The target is pyridoxal kinase from Enterococcus.

Target sequence: MERKKEGGRMKKKVLTIGGSDPFAGGGIQTDLKTFENHQQFGLSILTSIVTSNEGQFEIHSLTHELLDQQLLSLDEVILAAIKIGLLTELDHIKQVKGFLEAHPTIPVIFDPVLVMKESNTLRNHALIEGFMTDLAPLATVMTPNLDEAEQLAKQSITNKETLTKAAKKLSQLSGGAVVIKGGSRLAGPDAIDCLAIGEKVTYFQRAKQTNQFENGAGCAFSASLAAQLADEVPLEQAVRQAKEYVYQGLQTGIEVAPNFGSFWHRSSI

Starting nanobody sequence: QLQLVESGGGLVQAGGSMRLSCAASRNIIIYEVGWHRQAPGKQRELVAKIDGTTTKYADSVKGRFTISRDNTKNTVYLQMNSLKVEDTAVYYCAARKPVLEPEYWGQGTQVTVSS

Predicted complex (target, then binder):
């Protein structure tokens, strides 16, 4: 499907499917703010609600039926891109799969969020299998962080060489592009991200930053990609611009609560 | 990794019909899939493509060729009617995901149209 772009200023509808975070440290809140800052009209479908009870984060998944009702509400909406975020239920994966198959002509940005605070390792294994079987093949680009990439690729990532190998593997398995967000975990002075499209690899390096306003940065990155791909920005350029967007937001963060600093979505960036 | 295999080519008389098949190793529902051809001494040209339900055709085949897909079989078809000698070429199937530049290509199938 060809899309007409008139001066790059026409707003498009961009959907995020994911969890609600009352602190806006991620989730659909971060995504919607990011879409707005990219001059897109953001829509959302809620899969879960995150709460904090005495320092413990809890995830409350919506029912199968309530997710279906939301998907049906948007069935005839013309979308320019879809971002998939937090999914914590196996049946939600199947429901989202069906929705994506019904909208096959638009880019899908899959942020394969793994909930590290869940104590049930068997459930995490099942989610990983569902991600790679049901969603990765439908994604234009996946945006795992290092921990997620290790689990999805079933490989350790300890340096640039293994980062590249994992990115290529995930690209081959999904049939699309993969951006592994290396962040500050790898040794050395630079944060290294790796984009793989089949055998083609591009690296994005920036000096590591340490600050307390990092919550939301990963979600903002993938949401920025979705907003840009809705406008048909070439993927490599979209990655560079998304990294710049996140970089600026990290420098202008806000302390939402004691010891919880968040990315700030400034419109003047 | 996505693999594409073309079949259905061969020899056919002018005015005849032929259907090409492009079988994919994986679900291709979200892919843009196209048929291309390369005649001897010519550059490869797009013949037809399908993206979702939207189809496009080269002017030289419009009204004579029809592209379709069967997602349950991961297969894309090119129905070629009213074949002409100038349709003689190696026909290639190619697929790409939205936005992405790299394409996956088949090995090609020969179509020869004789008078």
């Amino acid at each position: 499907m060809e899309r007409k772009k008139e001066g790059g200023r026409m707003k498009k509808k961009v959907l995020t499917i994911g969890g609600s975070d009352p602190f806006a440290g991620g989730g659909i809140q971060t995504d919607l703010k990011t879409f707005e800052n990219h001059q897109q009209f953001g829509l959302s479908i809620l899969t879960s609600i995150v709460t904090s009870n005495e320092g413990q984060f809890e995830i409350h998944s919506l029912t199968h039926e309530l997710l279906d009702q939301q998907l049906l509400s948007l069935d005839e909406v013309i979308l320019a891109a879809i971002k998939i975020g937090l999914l914590t239920e196996l049946d939600h994966i199947k429901q989202v799969k069906g929705f994506l198959e019904a909208h096959p002509t638009i880019p899908v940005i899959f942020d394969p969020v793994l909930v590290m605070k869940e104590s049930n390792t068997l459930r995490n294994h099942a989610l990983i299998e569902g991600f790679m079987t049901d969603l990765a093949p439908l994604a234009t680009v996946m945006t795992p962080n290092l921990d997620e990439a290790e689990q999805l690729a079933k490989q350790s990532i300890t340096n640039k060489e293994t980062l590249t190998k994992a990115a290529k593997k995930l690209s081959q398995l999904s049939g699309g592009a993969v951006v592994i967000k290396g962040g500050s975990r790898l040794a050395g002075p630079d944060a290294i991200d790796c984009l793989a499209i089949g055998e083609k690899v591009t690296y994005f390096q920036r000096a590591k930053q340490t600050n307390q306003f990092e919550n939301g940065a990963g979600c903002a990155f993938s949401a920025s990609l979705a907003a840009q791909l809705a406008d048909e920005v070439p993927l490599e350029q979209a990655v560079r611009q998304a990294k710049e967007y996140v970089y600026q937001g990290l420098q202008t963060g806000i302390e939402v609560a004691p010891n919880f600093g968040s990315f700030w979505h400034r419109s003047s960036i | 990794q996505l693999q594409l295999v073309e079949s259905g080519g061969g020899l056919v008389q002018a005015g005849g019909s032929m259907r090409l098949s492009c079988a994919a190793s994986r679900n291709i529902i979200i892919y843009e899939v196209g048929w291309h051809r390369q005649a001897p001494g010519k550059q490869r040209e797009l013949v037809a493509k399908i993206d979702g339900t939207t189809t496009k055709y080269a002017d030289s085949v419009k009204g004579r060729f029809t592209i379709s897909r069967d997602n349950t079989k991961n297969t894309v078809y090119l129905q070629m009617n009213s074949l002409k000698v100038e349709d003689t070429a190696v026909y290639y199937c190619a697929a790409r995901k939205p936005v992405l530049e790299p394409e996956y290509w088949g090995q090609g199938t020969q179509v020869t149209v004789s008078s």

Every structure here is a computed model of target and binder, and every outcome is a prediction, not a measurement.

Our model suggests that the binder mutant p.Ile30Thr + p.Pro98Asp + p.Tyr104Arg hinders recognition of the target. In the starting nanobody, Ile30 of CDR1 rests on target Pro104 and Leu138. In CDR3, Pro98 meets target Ile106, and Tyr104 hydrogen-bonds to the backbone of target Gly175. The mutant cannot be placed reliably, perhaps because it gives up nonpolar contact in both loops. The start remains the parent sequence, the best design so far.

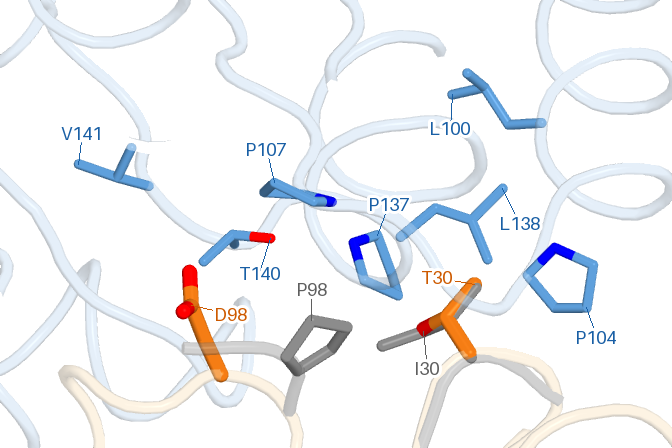
Binder p.Ile30Thr + p.Pro98Asp is overlaid on the parent pose near target Pro104, Pro107 and Leu138, with old side chains gray, new ones orange and target residues blue. Each close-up shows one of several predicted models, with close polar atoms joined by dashes; some don't hold up in repeat predictions, and the text doesn't count them.

With p.Ile29His + p.Leu100Lys, predicted binding weakens. Ile29 of CDR1 ordinarily lies against target Glu101, while Leu100 of CDR3 covers target Thr140, Gly176 and Ala177. No dependable pose emerges, though burying lysine's charge on that uncharged patch is plausibly costly. Neither substitution is kept.

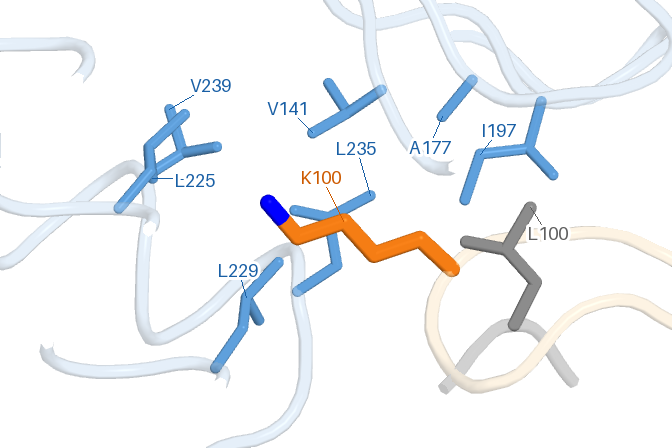
Binder p.Leu100Lys is overlaid on the parent pose near target Ala177, Ile197 and Leu235.

For the p.Tyr31Thr + p.Pro98Gly mutant, we'd expect binding to be weaker than the parent sequence's. Tyr31 of CDR1 only grazes target Gly175, and Pro98 contacts target Ile106. Glycine may loosen CDR3 while removing that packing, but the mutant's placement is too uncertain to tell. The parent stands.

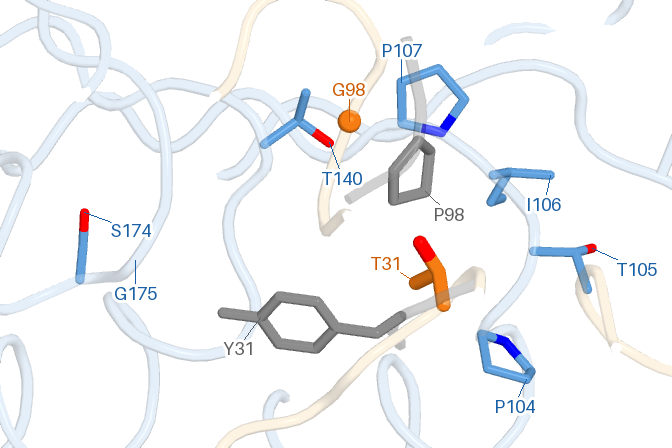
Binder p.Tyr31Thr + p.Pro98Gly is overlaid on the parent pose near target Ile106 and Gly175.

Our model suggests that p.Pro98Val + p.Val99Gly greatly enhances recognition of the target. Where proline meets only target Ile106, Val98 spans target Thr105, Ile106 and Pro107 and makes a backbone hydrogen bond to target Thr140. Gly99 gives up most of Val99's contact with target Pro107. Elsewhere, binder Leu100 reaches target Leu235 and binder Arg26 bonds to the backbone of target Gln172, while binder Tyr104 loses its hydrogen bond.

Replacing proline frees a backbone NH, and glycine allows turns that valine resists, so the pair may let CDR3 settle more closely. This mutant becomes the parent sequence.

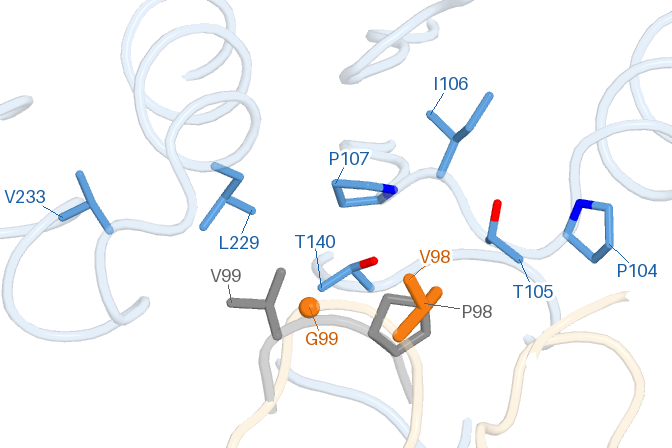
Binder p.Pro98Val + p.Val99Gly is shown with target Thr105, Ile106, Pro107 and Thr140.

With p.Asp51His + p.Leu100Phe, modeled binding weakens. His51 in CDR2 keeps aspartate's contact with target Thr105 and adds a hydrogen bond to the backbone of target Pro104. Phe100 retains target Gly176 and Ala177 but trades target Thr140 and Leu235 for Ile197. The flat ring may fit less well than branched leucine, outweighing the added bond. Both substitutions are dropped.

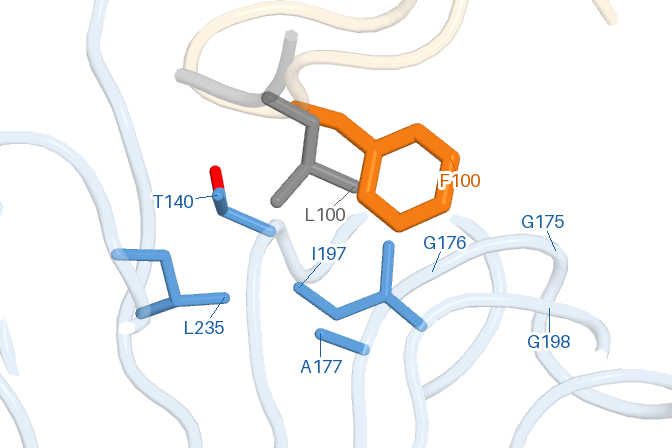
Binder p.Leu100Phe is shown with target Thr140, Ala177, Ile197 and Leu235.

For p.Tyr31Trp + p.Lys97Phe + p.Leu100Ile, we'd expect binding to be far weaker than the parent's. Lys97 of CDR3 hydrogen-bonds to the backbone of target Pro137, Ala139 and Ser174, which a phenylalanine side chain cannot do. That loss is a likely cause, but without a trustworthy pose, the larger ring at 31 and altered branching at 100 remain suspects. The parent is retained.

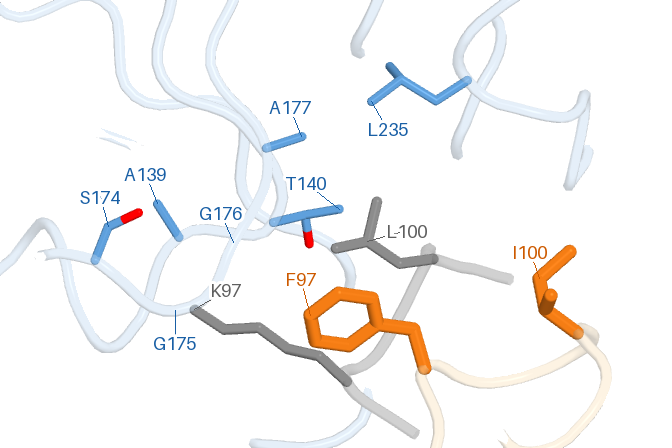
Binder p.Lys97Phe + p.Leu100Ile is overlaid on the parent pose near target Ala139, Ser174 and Gly176.

Our model suggests that p.Ile30Lys + p.Asp51Trp enhances recognition. Lys30 preserves isoleucine's packing against target Pro104 and Leu138 and adds hydrogen bonds to the backbone of target His103 and Ile106. Its hydrocarbon stem and amino tip appear to serve both purposes. Trp51 meets target Thr105 as aspartate does, but offers a broader surface. The substitutions enter the parent sequence together, their separate effects unknown.

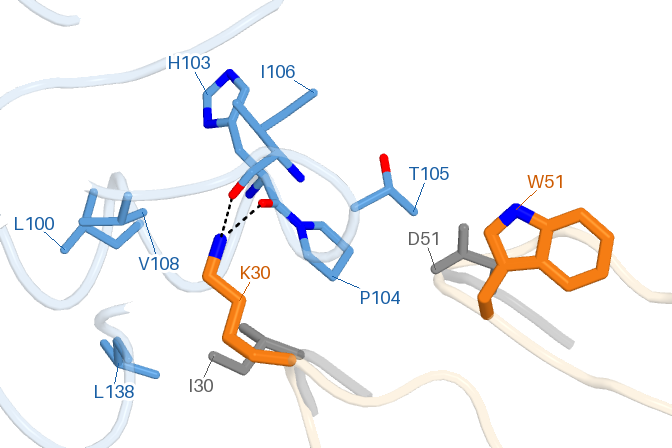
Binder p.Ile30Lys + p.Asp51Trp is shown with target His103, Pro104, Thr105 and Ile106.

With p.Arg26Val + p.Ile29Tyr + p.Val98Leu, predicted binding weakens sharply. Valine cannot reproduce the hydrogen bonds from Arg26 in CDR1 to the backbone of target Gln172 and Leu173. Tyr29 may also crowd target Glu101, and Leu98 the target stretch from Thr105 to Pro107. The model finds no convincing arrangement, and the parent stays.

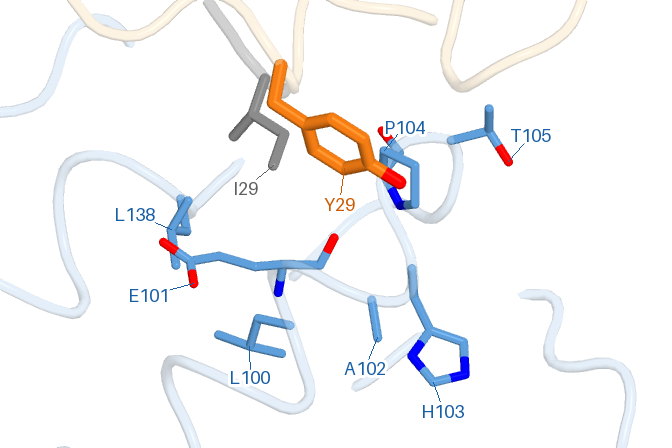
Binder p.Ile29Tyr is overlaid on the parent pose near target Glu101 and Pro104.

For p.Arg26His + p.Tyr31Arg, we'd expect much weaker binding than the parent's. In the current parent, Tyr31 hydrogen-bonds to the backbone of target Gly175, a residue that binder Arg26 also leans on. Histidine probably lacks arginine's reach, and Arg31 replaces a rigid ring with a flexible, charged chain. The new contacts cannot be assigned with confidence, and the mutant is set aside.

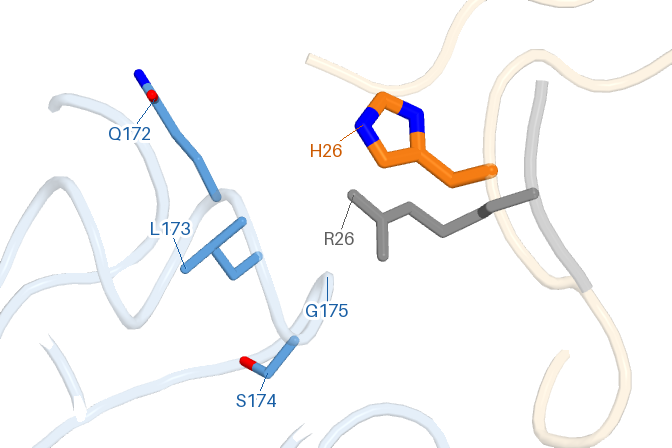
Binder p.Arg26His is shown with target Gln172, Leu173, Ser174 and Gly175.

Our model suggests that p.Lys30Asn + p.Trp51Phe + p.Pro102Glu improves recognition. Asn30 stays against target Pro104, loses lysine's hydrogen bonds and bonds instead to the backbone of target Leu138. Phe51 keeps a ring on target Thr105. In CDR3, Glu102 only brushes target Ile197, where proline sits firmly. A short amide and a smaller ring may fit more neatly, though the contacts do not clearly explain the gain. This is the new parent sequence.

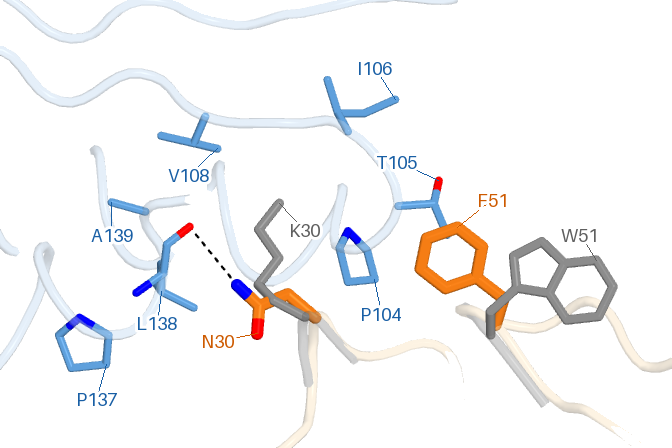
Binder p.Lys30Asn + p.Trp51Phe is shown with target Pro104, Thr105 and Leu138.

With p.Asn30Arg + p.Phe51Leu + p.Lys56Glu, computed binding falls steeply. Arg30 keeps asparagine's partners and adds hydrogen bonds to the backbone of target Leu100, His103 and Ile106. Leu51 still touches target Thr105, and position 56 in CDR2 has no lasting contact before or after. The contacts leave the decline unexplained, a reminder that extra hydrogen bonds need not mean a better design. Nothing is carried forward.

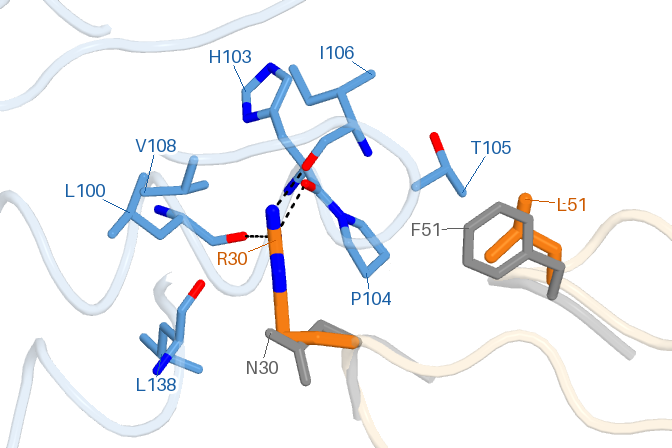
Binder p.Asn30Arg + p.Phe51Leu is shown with target Leu100, His103, Thr105 and Leu138.

For p.Arg26Phe + p.Phe51Met, we'd expect weaker binding than the parent's. Arg26 bonds to the backbone of target Gln172, Leu173 and Ser174, whereas Phe26 finds no stable partner. Met51 maintains the contact with target Thr105. Binder Leu2 and Glu102 settle against target Gly175 and Ile197, respectively, but apparently do not compensate. The parent is unchanged.

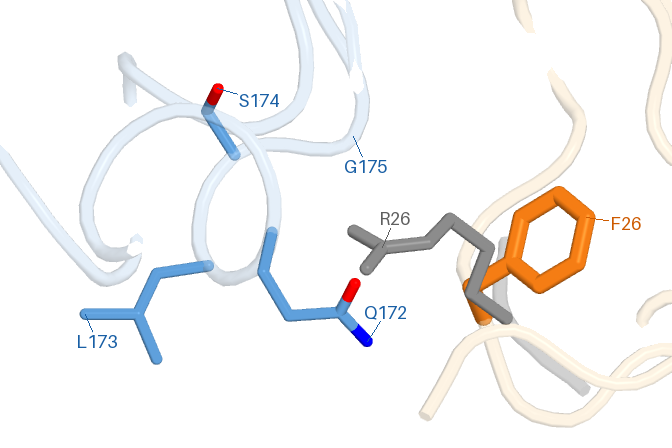
Binder p.Arg26Phe is shown with target Gln172, Leu173 and Ser174.

Our model suggests that p.Ile29Val + p.Tyr31Leu + p.Leu100Arg severely hinders recognition. Val29 shortens the side chain facing target Glu101, and Leu31 removes the tyrosine that bonds to target Gly175. Arg100 brings a charge where leucine nestles among target Thr140, Gly176 and Leu235. With no reliable pose, any of these could contribute, and none is adopted.

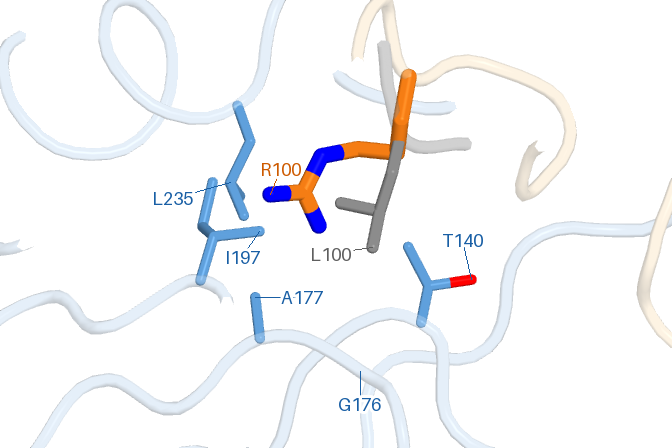
Binder p.Leu100Arg is overlaid on the parent pose near target Thr140, Gly176 and Leu235.

With p.Tyr31Ala + p.Gly99Trp, predicted binding weakens greatly. Alanine strips away the tyrosine ring and hydroxyl beside target Gly175. Gly99 only skims target Pro107, Thr140 and Leu229, but tryptophan may be too bulky there or distort the loop. The mutant's position on the target is unresolved, and the parent is kept.

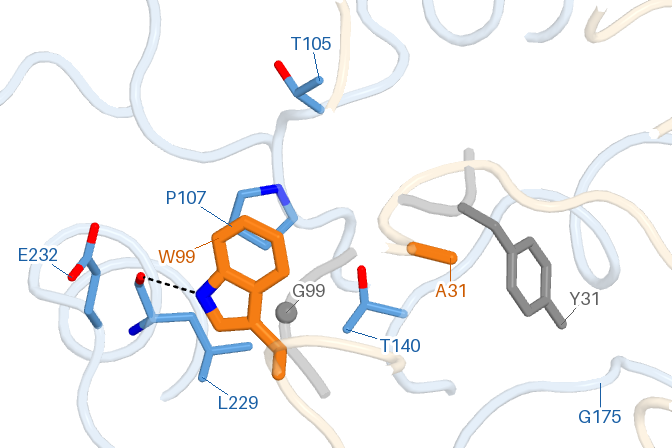
Binder p.Tyr31Ala + p.Gly99Trp is shown with target Pro107, Thr140, Gly175 and Leu229.

The best design overall carries p.Ile30Asn + p.Asp51Phe + p.Pro98Val + p.Val99Gly + p.Pro102Glu. It is predicted to bind far better than the start, with a confidently modeled interface.

Final sequence: QLQLVESGGGLVQAGGSMRLSCAASRNIINYEVGWHRQAPGKQRELVAKIFGTTTKYADSVKGRFTISRDNTKNTVYLQMNSLKVEDTAVYYCAARKVGLEEEYWGQGTQVTVSS

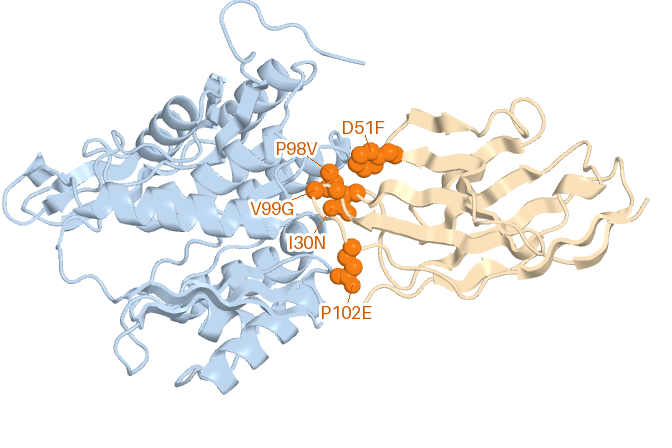
The final complex shows the target in pale blue, the binder in pale orange and side chains differing from the start as orange spheres.

The predictions favor a binder that offers hydrogen bonds to this target's exposed backbone and compact nonpolar side chains to the surfaces nearby. Because substitutions always come in groups, each positional preference is an inference.

On the polar side, the favored binder has long donors at Arg26, facing target Gln172 to Ser174, and Lys97, facing target Pro137, Ala139 and Ser174. Binder Asn30 and Tyr31 add bonds to the backbone of target Leu138 and Gly175, respectively.

For packing, the predictions favor Val98 along target Thr105 to Pro107, followed by a small, flexible Gly99, then Leu100 against target Thr140, Gly176 and Leu235. A hydrophobic ring such as Phe51 suits target Thr105. Binder Ile29 on target Glu101 and binder Glu101 on target Pro234 complete the interface.

The models disfavor designs that replace binder Arg26, Tyr31 or Lys97, put a positive charge or a ring at position 100, or add bulk at 98 or 99 beyond valine and glycine.